Fitting an antibody Fv to a helix-turn-helix protein

The site on this helix-turn-helix domain-containing protein from Enterobacteriaceae mixes acidic, basic and hydrophobic side chains, so a binder must accommodate both signs of charge and the nonpolar surface between them. All structures here are predicted, and every outcome is computed from them rather than measured.

Target: NTIVRSVRKEDFAQLMTEKNLWPELTKVLSWYICMLSKRDDVLVARSAYSVVREFLYEINDLTVHQQRDINVYDYIQEYTNLARSTIIKILSDLKKGQYIVVEKGRLLNLTALPEKY

Starting Fv: VH: EVQLVESGGGLVQPGGSLRLSCAASGFTFSIGEMNWVRQAPGKGLEWVGFILGKRKGETTEYSTSVKGRFTISRDNSKNTLYLQMNSLRAEDTAVYYCARLINIDGDYFWGQGTLVTVSS VL: DIQMTQSPSSLSASVGDRVTITCRASSSVYYVHWYQQKPGKAPKLLIYDTDDLESGVPSRFSGSGSGTDYTLTISSLQPEDFATYYCQQSYTDPITFGQGTKLEIK

Modelled complex:
């Protein structure tokens, strides 16, 4: 339950000028633009994580069950449209969290990966 | 064992052209990203450019210092990386290395380098 | 482009000294790699992923850091350690290197 006040469009500019509020409105709008930009970055990272997560399970199966010699980074870069920085960031975070072990490009161990980044 | 061996360096006059080769072995060359890095005498390392794998259309990127003059290509049937250098300038004098520089897990390699000298 | 700035640019030290070389990135890079280069030779990997020693590298070499600030440490200098050292990032395009730190005998 929220109580809202409204101002006629025609009166808004005059009121903002009379109260010297244009600088404050500018601050609010700038903050809002920054918030939206940061939110978009988070959503893009979540989507990319899902792709990397799926490929890591695929690479693990290829390595363990089919004994294929797979380079983790090369495989993900080749079969996705993800940027290098995105792939490296996600793999580095998973390595630091001990969800994966990678050595010389090879996936040596994979634990249950989190559903969300 | 990964091996990268550069060849084709030499003396060339300004405005001339030269093609460097890098023979690669020990990894799946057709999908691996490959790089050229150069080092002018007495100077630091400078990235020249890269080429992506076959499925990525072998897309290339270049440093601004060489863009438009240098072309990176690969022949996956011969496991060979190329650097075609045109319109050479004195500042292009350097040792040129082919390299695999994806370093999330220690997976990278350098060739021995080949010297290119651009002078009158 | 991410710029990698090494400190110091050159350093004089004696055998047995402990030395520290720093590398600062213009924005966060998550990890760096460290190379040793001797005159007339290709760069040689020492440290990858910030603190992992490459095979065959003596344990007197170590690395640390995070975000934008990274350090290479040599705990007790040996005669063969006098060389130029580079840090490198491959987190974003283009791949960039530090300008180098020349380590000379005092």
């Amino acid at each position: 339950n929220t109580i809202v006040r409204s101002v006629r469009k025609e009166d808004f500019a005059q009121l903002m000028t009379e109260k010297n509020l244009w600088p404050e409105l500018t601050k609010v709008l700038s903050w809002y633009i920054c918030m939206l930009s940061k939110r978009d970055d988070v959503l893009v990272a979540r989507s990319a994580y899902s792709v990397v997560r799926e490929f890591l399970y695929e690479i693990n199966d290829l390595t363990v069950h089919q004994q294929r010699d797979i380079n983790v980074y090369d495989y993900i870069q080749e079969y996705t449209n993800l940027a290098r920085s995105t792939i490296i960031k996600i793999l580095s975070d998973l390595k630091k969290g001990q969800y994966i072990v990678v050595e010389k490009g090879r996936l040596l161990n994979l634990t249950a990966l989190p559903e969300k980044y | 064992e990964v091996q990268l061996v550069e060849s084709g360096g030499g003396l060339v006059q300004p405005g001339g052209s030269l093609r460097l080769s890098c023979a690669a072995s020990g990894f799946t060359f057709s999908i691996g990203e490959m790089n050229w890095v150069r080092q002018a005498p007495g100077k630091g390392l400078e990235w020249v450019g890269f080429i992506l794998g076959k499925r990525k259309g072998e897309t290339t990127e270049y440093s601004t210092s060489v863009k438009g003059r240098f072309t990176i290509s690969r022949d996956n049937s011969k496991n060979t990386l190329y650097l075609q250098m045109n319109s050479l300038r004195a500042e292009d004098t350097a040792v040129y290395y082919c390299a695999r520089l994806i370093n999330i897990d220690g997976d990278y390699f350098w060739g021995q380098g080949t010297l290119v000298t651009v002078s009158s | 482009d991410i710029q990698m700035t090494q400190s110091p640019s050159s350093l004089s030290a004696s055998v047995g000294d402990r030395v520290t070389i720093t590398c600062r990135a213009s924005s966060s890079v998550y990890y760096v790699h460290w190379y040793q280069q001797k005159p007339g030779k290709a760069p040689k990997l020492l440290i990858y992923d910030t603190d992992d020693l490459e095979s065959g590298v003596p344990s007197r070499f170590s690395g640390s850091g995070s975000g934008t600030d990274y350090t290479l440490t040599i705990s007790s200098l040996q005669p063969e350690d006098f060389a130029t050292y580079y840090c490198q990032q491959s987190y974003t395009d283009p791949i960039t290197f530090g300008q180098g730190t020349k380590l000379e005998i005092k």

Numbering runs sequentially along each chain. Binder residues are marked VH or VL, and all others belong to the target.

1. Of the starting design and the VH p.Gly106Tyr variant, the better predicted binder is the starting design. The CDR-H3 glycine only grazes Lys104, and the variant has no reliable pose. The loop may lack room for a ring or need glycine's flexibility.

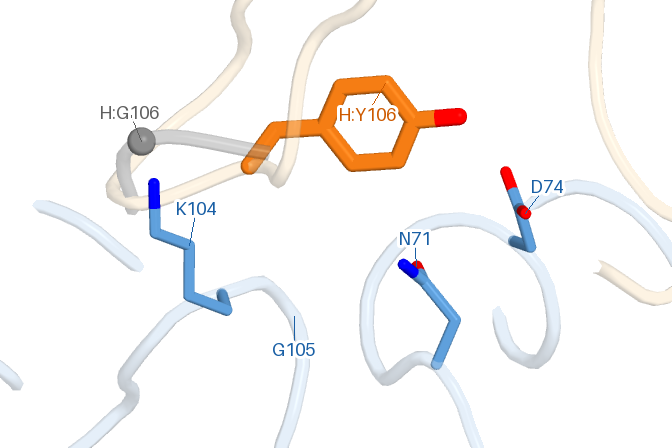
VH p.Gly106Tyr, laid onto the earlier pose near Asn71, Asp74, Lys104 and Gly105, with old side chains gray, new ones orange and target residues blue. Here and below, any dashes link polar atoms that lie close in one sampled model; a bond that most other predictions lack is treated as absent in the text.

2. With VH p.Gly53Tyr, VH p.Ile104Tyr and VL p.Ser90Gln, predicted engagement fades sharply. Originally, VH Ile104 lies against Leu91 and Ser92, VH Gly53 brushes Glu78, and VL Ser90 skims Arg84 and Ile88. All three grow, so crowding is plausible, but the model cannot place the variant confidently.

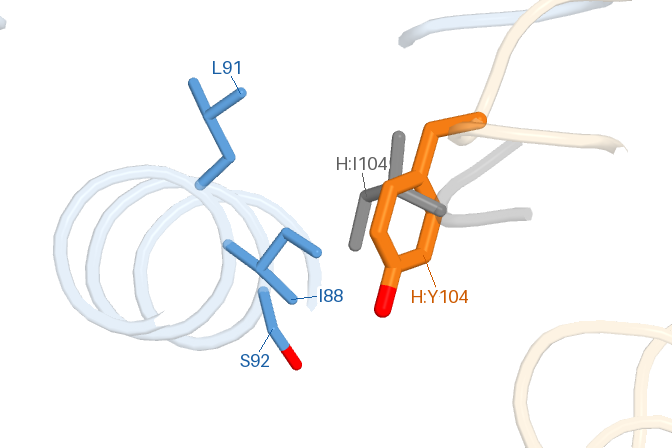
VH p.Ile104Tyr, laid onto the earlier pose beside Ile88, Leu91 and Ser92.

3. Together, VH p.Glu33Leu and VH p.Gly53Tyr appear highly detrimental to predicted binding. VH Glu33 in CDR-H1 hydrogen-bonds to Gln77 and forms a salt bridge with Arg84, and a leucine side chain can do neither. No dependable pose emerges, and the recurring tyrosine could also be responsible.

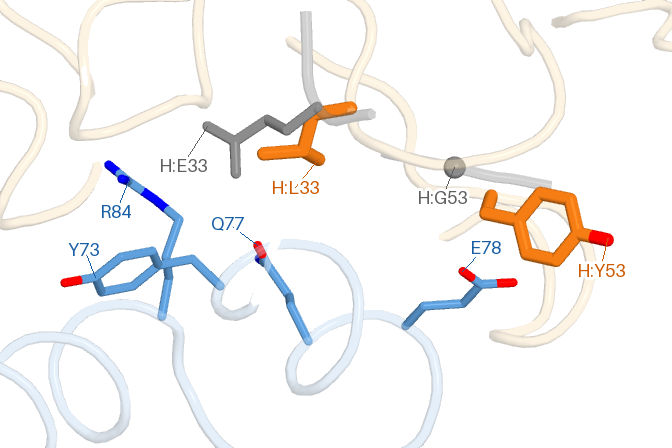
VH p.Glu33Leu and p.Gly53Tyr with Tyr73, Gln77, Glu78 and Arg84.

4. The variant with VH p.Gly32Arg, p.Lys54Arg and p.Asp107Pro is predicted to bind far less avidly than the best design so far. The first two positions only graze Asp74 and Glu78, respectively, while VH Asp107 hydrogen-bonds to Asn71 and rests on Lys104. Proline cannot keep that side-chain bond and may distort CDR-H3, though the uncertain pose leaves the cause open.

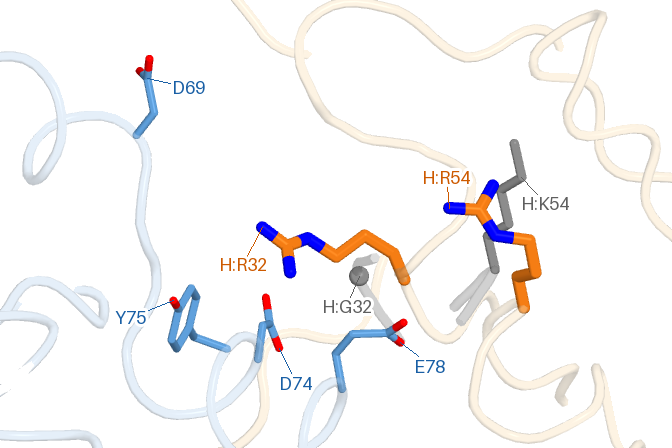
VH p.Gly32Arg and p.Lys54Arg with Asp69, Asp74, Tyr75 and Glu78.

5. On this prediction, VH p.Asp105Ala with VL p.Asp49Tyr and VL p.Ser90Ala would make binding much weaker. VH Asp105 lies against Val102 and Lys104 and hydrogen-bonds to the backbone of Lys104 and Gly105, while VL Asp49 pairs with Lys95. Removing two acids from this basic patch may be costly, but no trustworthy pose confirms it.

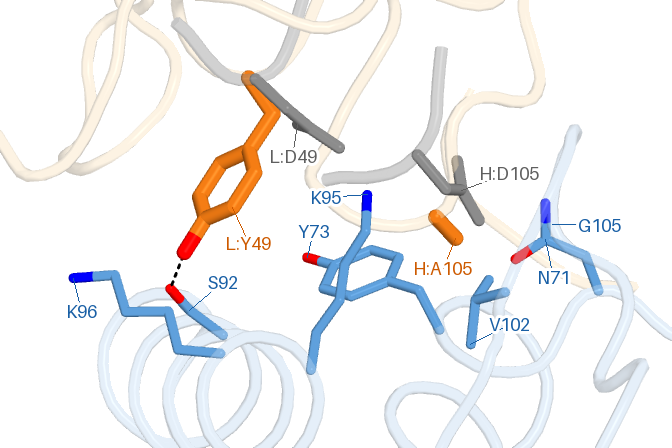
VH p.Asp105Ala and VL p.Asp49Tyr with Asn71, Tyr73, Lys95, Val102 and Gly105.

6. Between the best design so far and the variant with VH p.Ile102Arg, VH p.Ile104Leu and VL p.Tyr30Phe, the prediction strongly favors the former. The original residues contact Tyr73, Leu91 with Ser92, and Lys89, respectively. Putting a charge in place of a nonpolar contact is the most drastic change, but without a settled pose it remains only a suspect.

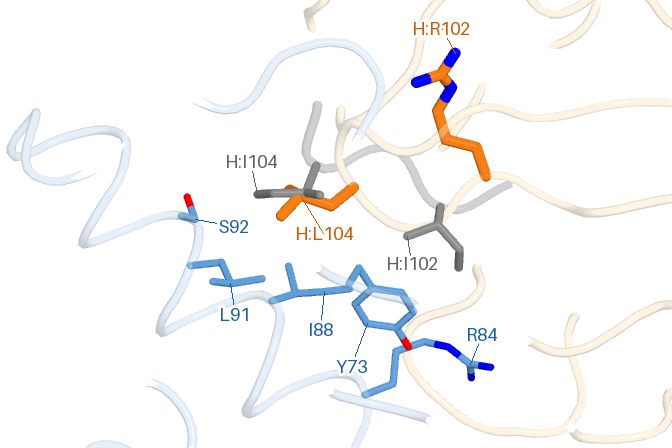
VH p.Ile104Leu and p.Ile102Arg with Tyr73, Arg84, Ile88, Leu91 and Ser92.

7. The VH p.Ile31Lys variant's predicted engagement remains about steady. Isoleucine touches Asp74 and Glu78, whereas lysine keeps only Glu78 and forms no salt bridge, which may explain why the complementary charge brings no gain. The starting design stays the best so far.

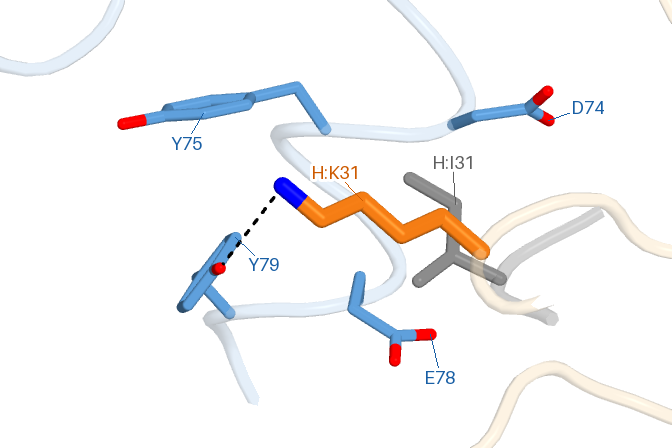
VH p.Ile31Lys with Asp74, Tyr75, Glu78 and Tyr79.

8. The pair VH p.Lys56Asn and VL p.Tyr30Gln appears very damaging to predicted binding. VH Lys56 in CDR-H2 lies along Glu78 and hydrogen-bonds to the Thr80 backbone, and VL Tyr30 leans on Lys89. The shorter, neutral asparagine may not reach that far, though the variant's placement is too uncertain to tell.

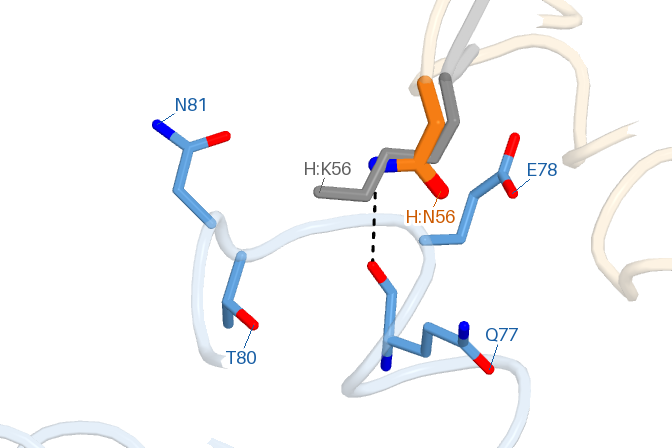
VH p.Lys56Asn with Gln77, Glu78, Thr80 and Asn81.

9. The variant with VH p.Leu101Ile, VH p.Asp105Phe and VL p.Tyr30Gln is expected to bind more avidly than the best design so far. VH Phe105 keeps the Val102 contact and the backbone bond to Lys104, and adds packing against Leu91 and Lys95, a plausible fit for a nonpolar ring. VH residue 101 has no steady contact either way, and VL Gln30 only brushes Lys89. All three are carried forward, and the glutamine's presence here points to the asparagine as the likelier problem in variant 8.

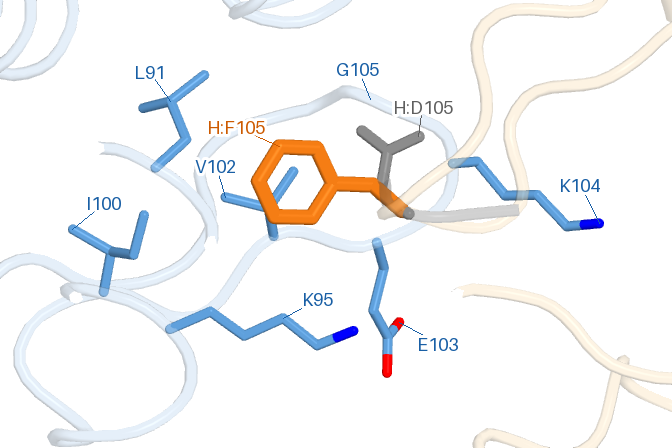
VH p.Asp105Phe with Leu91, Lys95, Val102, Lys104 and Gly105.

10. On this prediction, VH p.Glu58Gly with VL p.Tyr91Asp would make binding stronger. In CDR-L3, the tyrosine's packing on Ser85 gives way to a backbone-to-backbone hydrogen bond, while VH residue 58 has no steady contact before or after. VH Ile104 shifts from Leu91, Ser92 and Lys95 to Tyr73, and VH Phe105 gains a backbone bond to Gly105. The Fv may be reseating, and both mutations are kept.

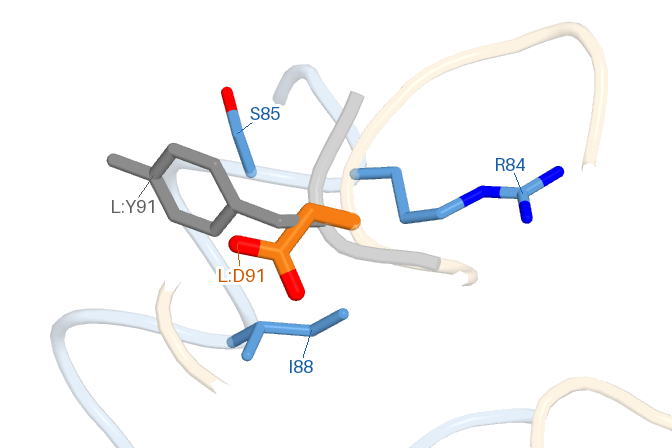
VL p.Tyr91Asp with Arg84, Ser85 and Ile88.

11. Of the best design so far and its VH p.Phe105Asp reversion, the better predicted binder is the one retaining phenylalanine. Aspartate gains a salt bridge with Lys95 but loses the Leu91 contact and the backbone bond to Gly105. This lone mutation suggests that nonpolar packing is worth more here than another charge pair.

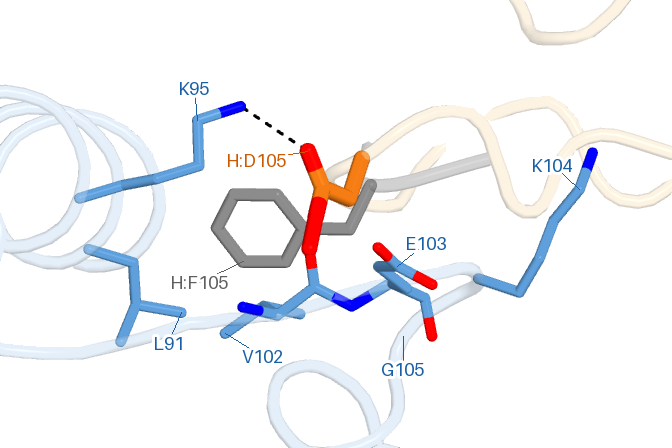
VH p.Phe105Asp with Leu91, Lys95, Val102, Glu103, Lys104 and Gly105.

12. With VH p.Phe50Tyr, VH p.Leu52Thr and VL p.Asp91Tyr, modelled engagement fades. VL residue 91 again packs on Ser85 instead of bonding to its backbone. VH residue 50 still only grazes Arg84, and VH residue 52 loses its faint touch on Gln77. This fits a preference for VL Asp91 without isolating it.

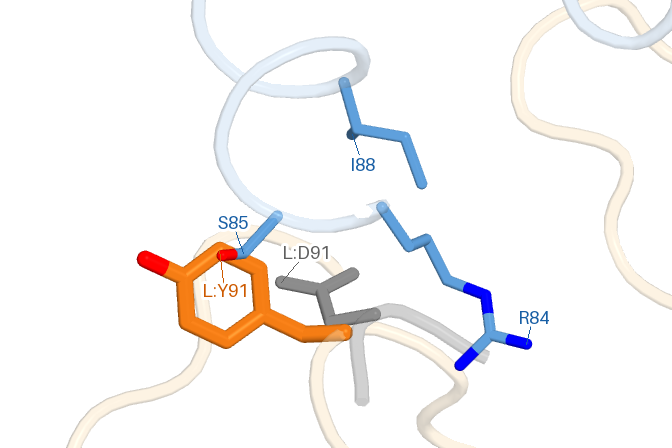
VL p.Asp91Tyr with Arg84, Ser85 and Ile88.

13. VL p.Tyr31Leu appears beneficial to predicted binding. In CDR-L1, leucine keeps the tyrosine's contact with Ile88 but not Ser92. Meanwhile VH Asn103 gains packing on Tyr73 and a hydrogen bond to Arg84, and VH Ile104 trades Ile88 for Leu91, although VH Ile102 leaves Tyr73. The smaller side chain may let CDR-H3 settle better, and it is carried forward.

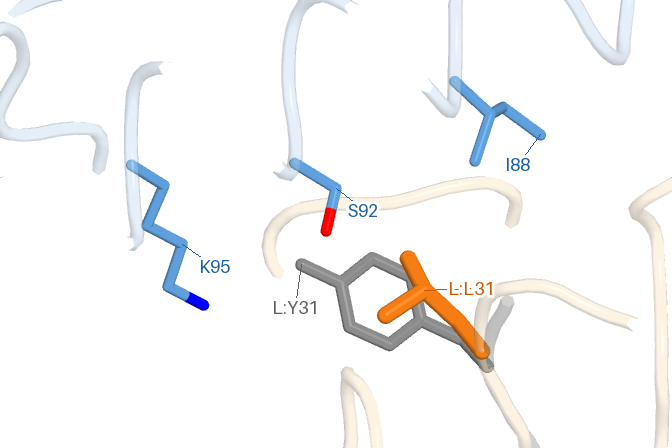
VL p.Tyr31Leu with Ile88, Ser92 and Lys95.

14. The variant with VL p.Asp52Trp and p.Asp93Tyr is predicted to bind far less avidly than the best design so far. Tryptophan lies against Lys95, and tyrosine packs on and hydrogen-bonds to Arg84, but each replaces a salt bridge. The VL Asp91 bond to Ser85 also disappears. Aromatic contact seems a poor substitute for charge at one or both positions.

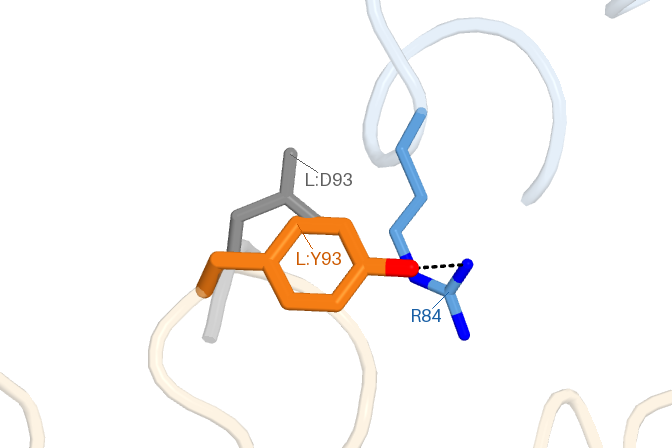
VL p.Asp93Tyr with Arg84.

The best design overall is variant 13, which carries VH p.Glu58Gly, p.Leu101Ile and p.Asp105Phe with VL p.Tyr30Gln, p.Tyr31Leu and p.Tyr91Asp. It is predicted to bind far better than the starting Fv, with moderate confidence in the modelled interface.

Final Fv: VH: EVQLVESGGGLVQPGGSLRLSCAASGFTFSIGEMNWVRQAPGKGLEWVGFILGKRKGGTTEYSTSVKGRFTISRDNSKNTLYLQMNSLRAEDTAVYYCARIINIFGDYFWGQGTLVTVSS VL: DIQMTQSPSSLSASVGDRVTITCRASSSVQLVHWYQQKPGKAPKLLIYDTDDLESGVPSRFSGSGSGTDYTLTISSLQPEDFATYYCQQSDTDPITFGQGTKLEIK

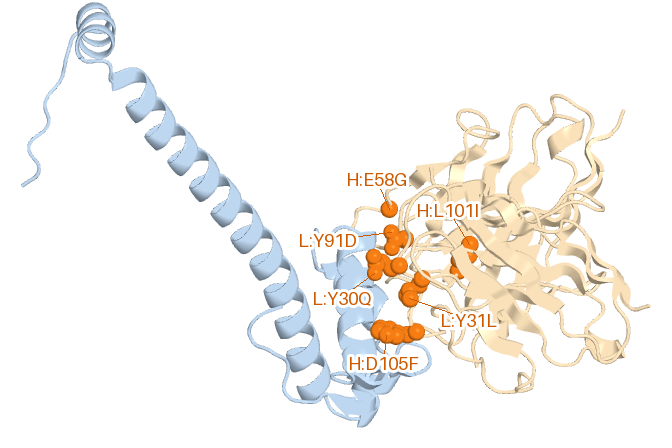
The final complex, with the target pale blue, the binder pale orange and side chains that differ from the start as orange spheres.

The predictions favor a nonpolar core bordered by matched charges. The clearest preferences are phenylalanine over aspartate at VH 105, against Val72, Leu91, Lys95 and Val102, and leucine over tyrosine at VL 31, against Ile88. VH Ile104 completes the core on Tyr73 and Leu91.

Around it, the favored design places acids at VH 33 and VL 93 for Arg84, VL 49 and 52 for Lys95, VL 54 for Lys104, and VH 107 for Arg106. VH Arg100 pairs with Asp74, VH Lys56 reaches the Thr80 backbone, and VL Asp91 bonds to Ser85 through its own backbone.

The predictions argue against tyrosine at VH 106. On evidence from combined mutations only, they also discourage enlarging VH Gly32 or Gly53, shortening VH Lys56, and replacing the acids that face Arg84 and Lys95 from VH 33 and VL 49, 52 and 93.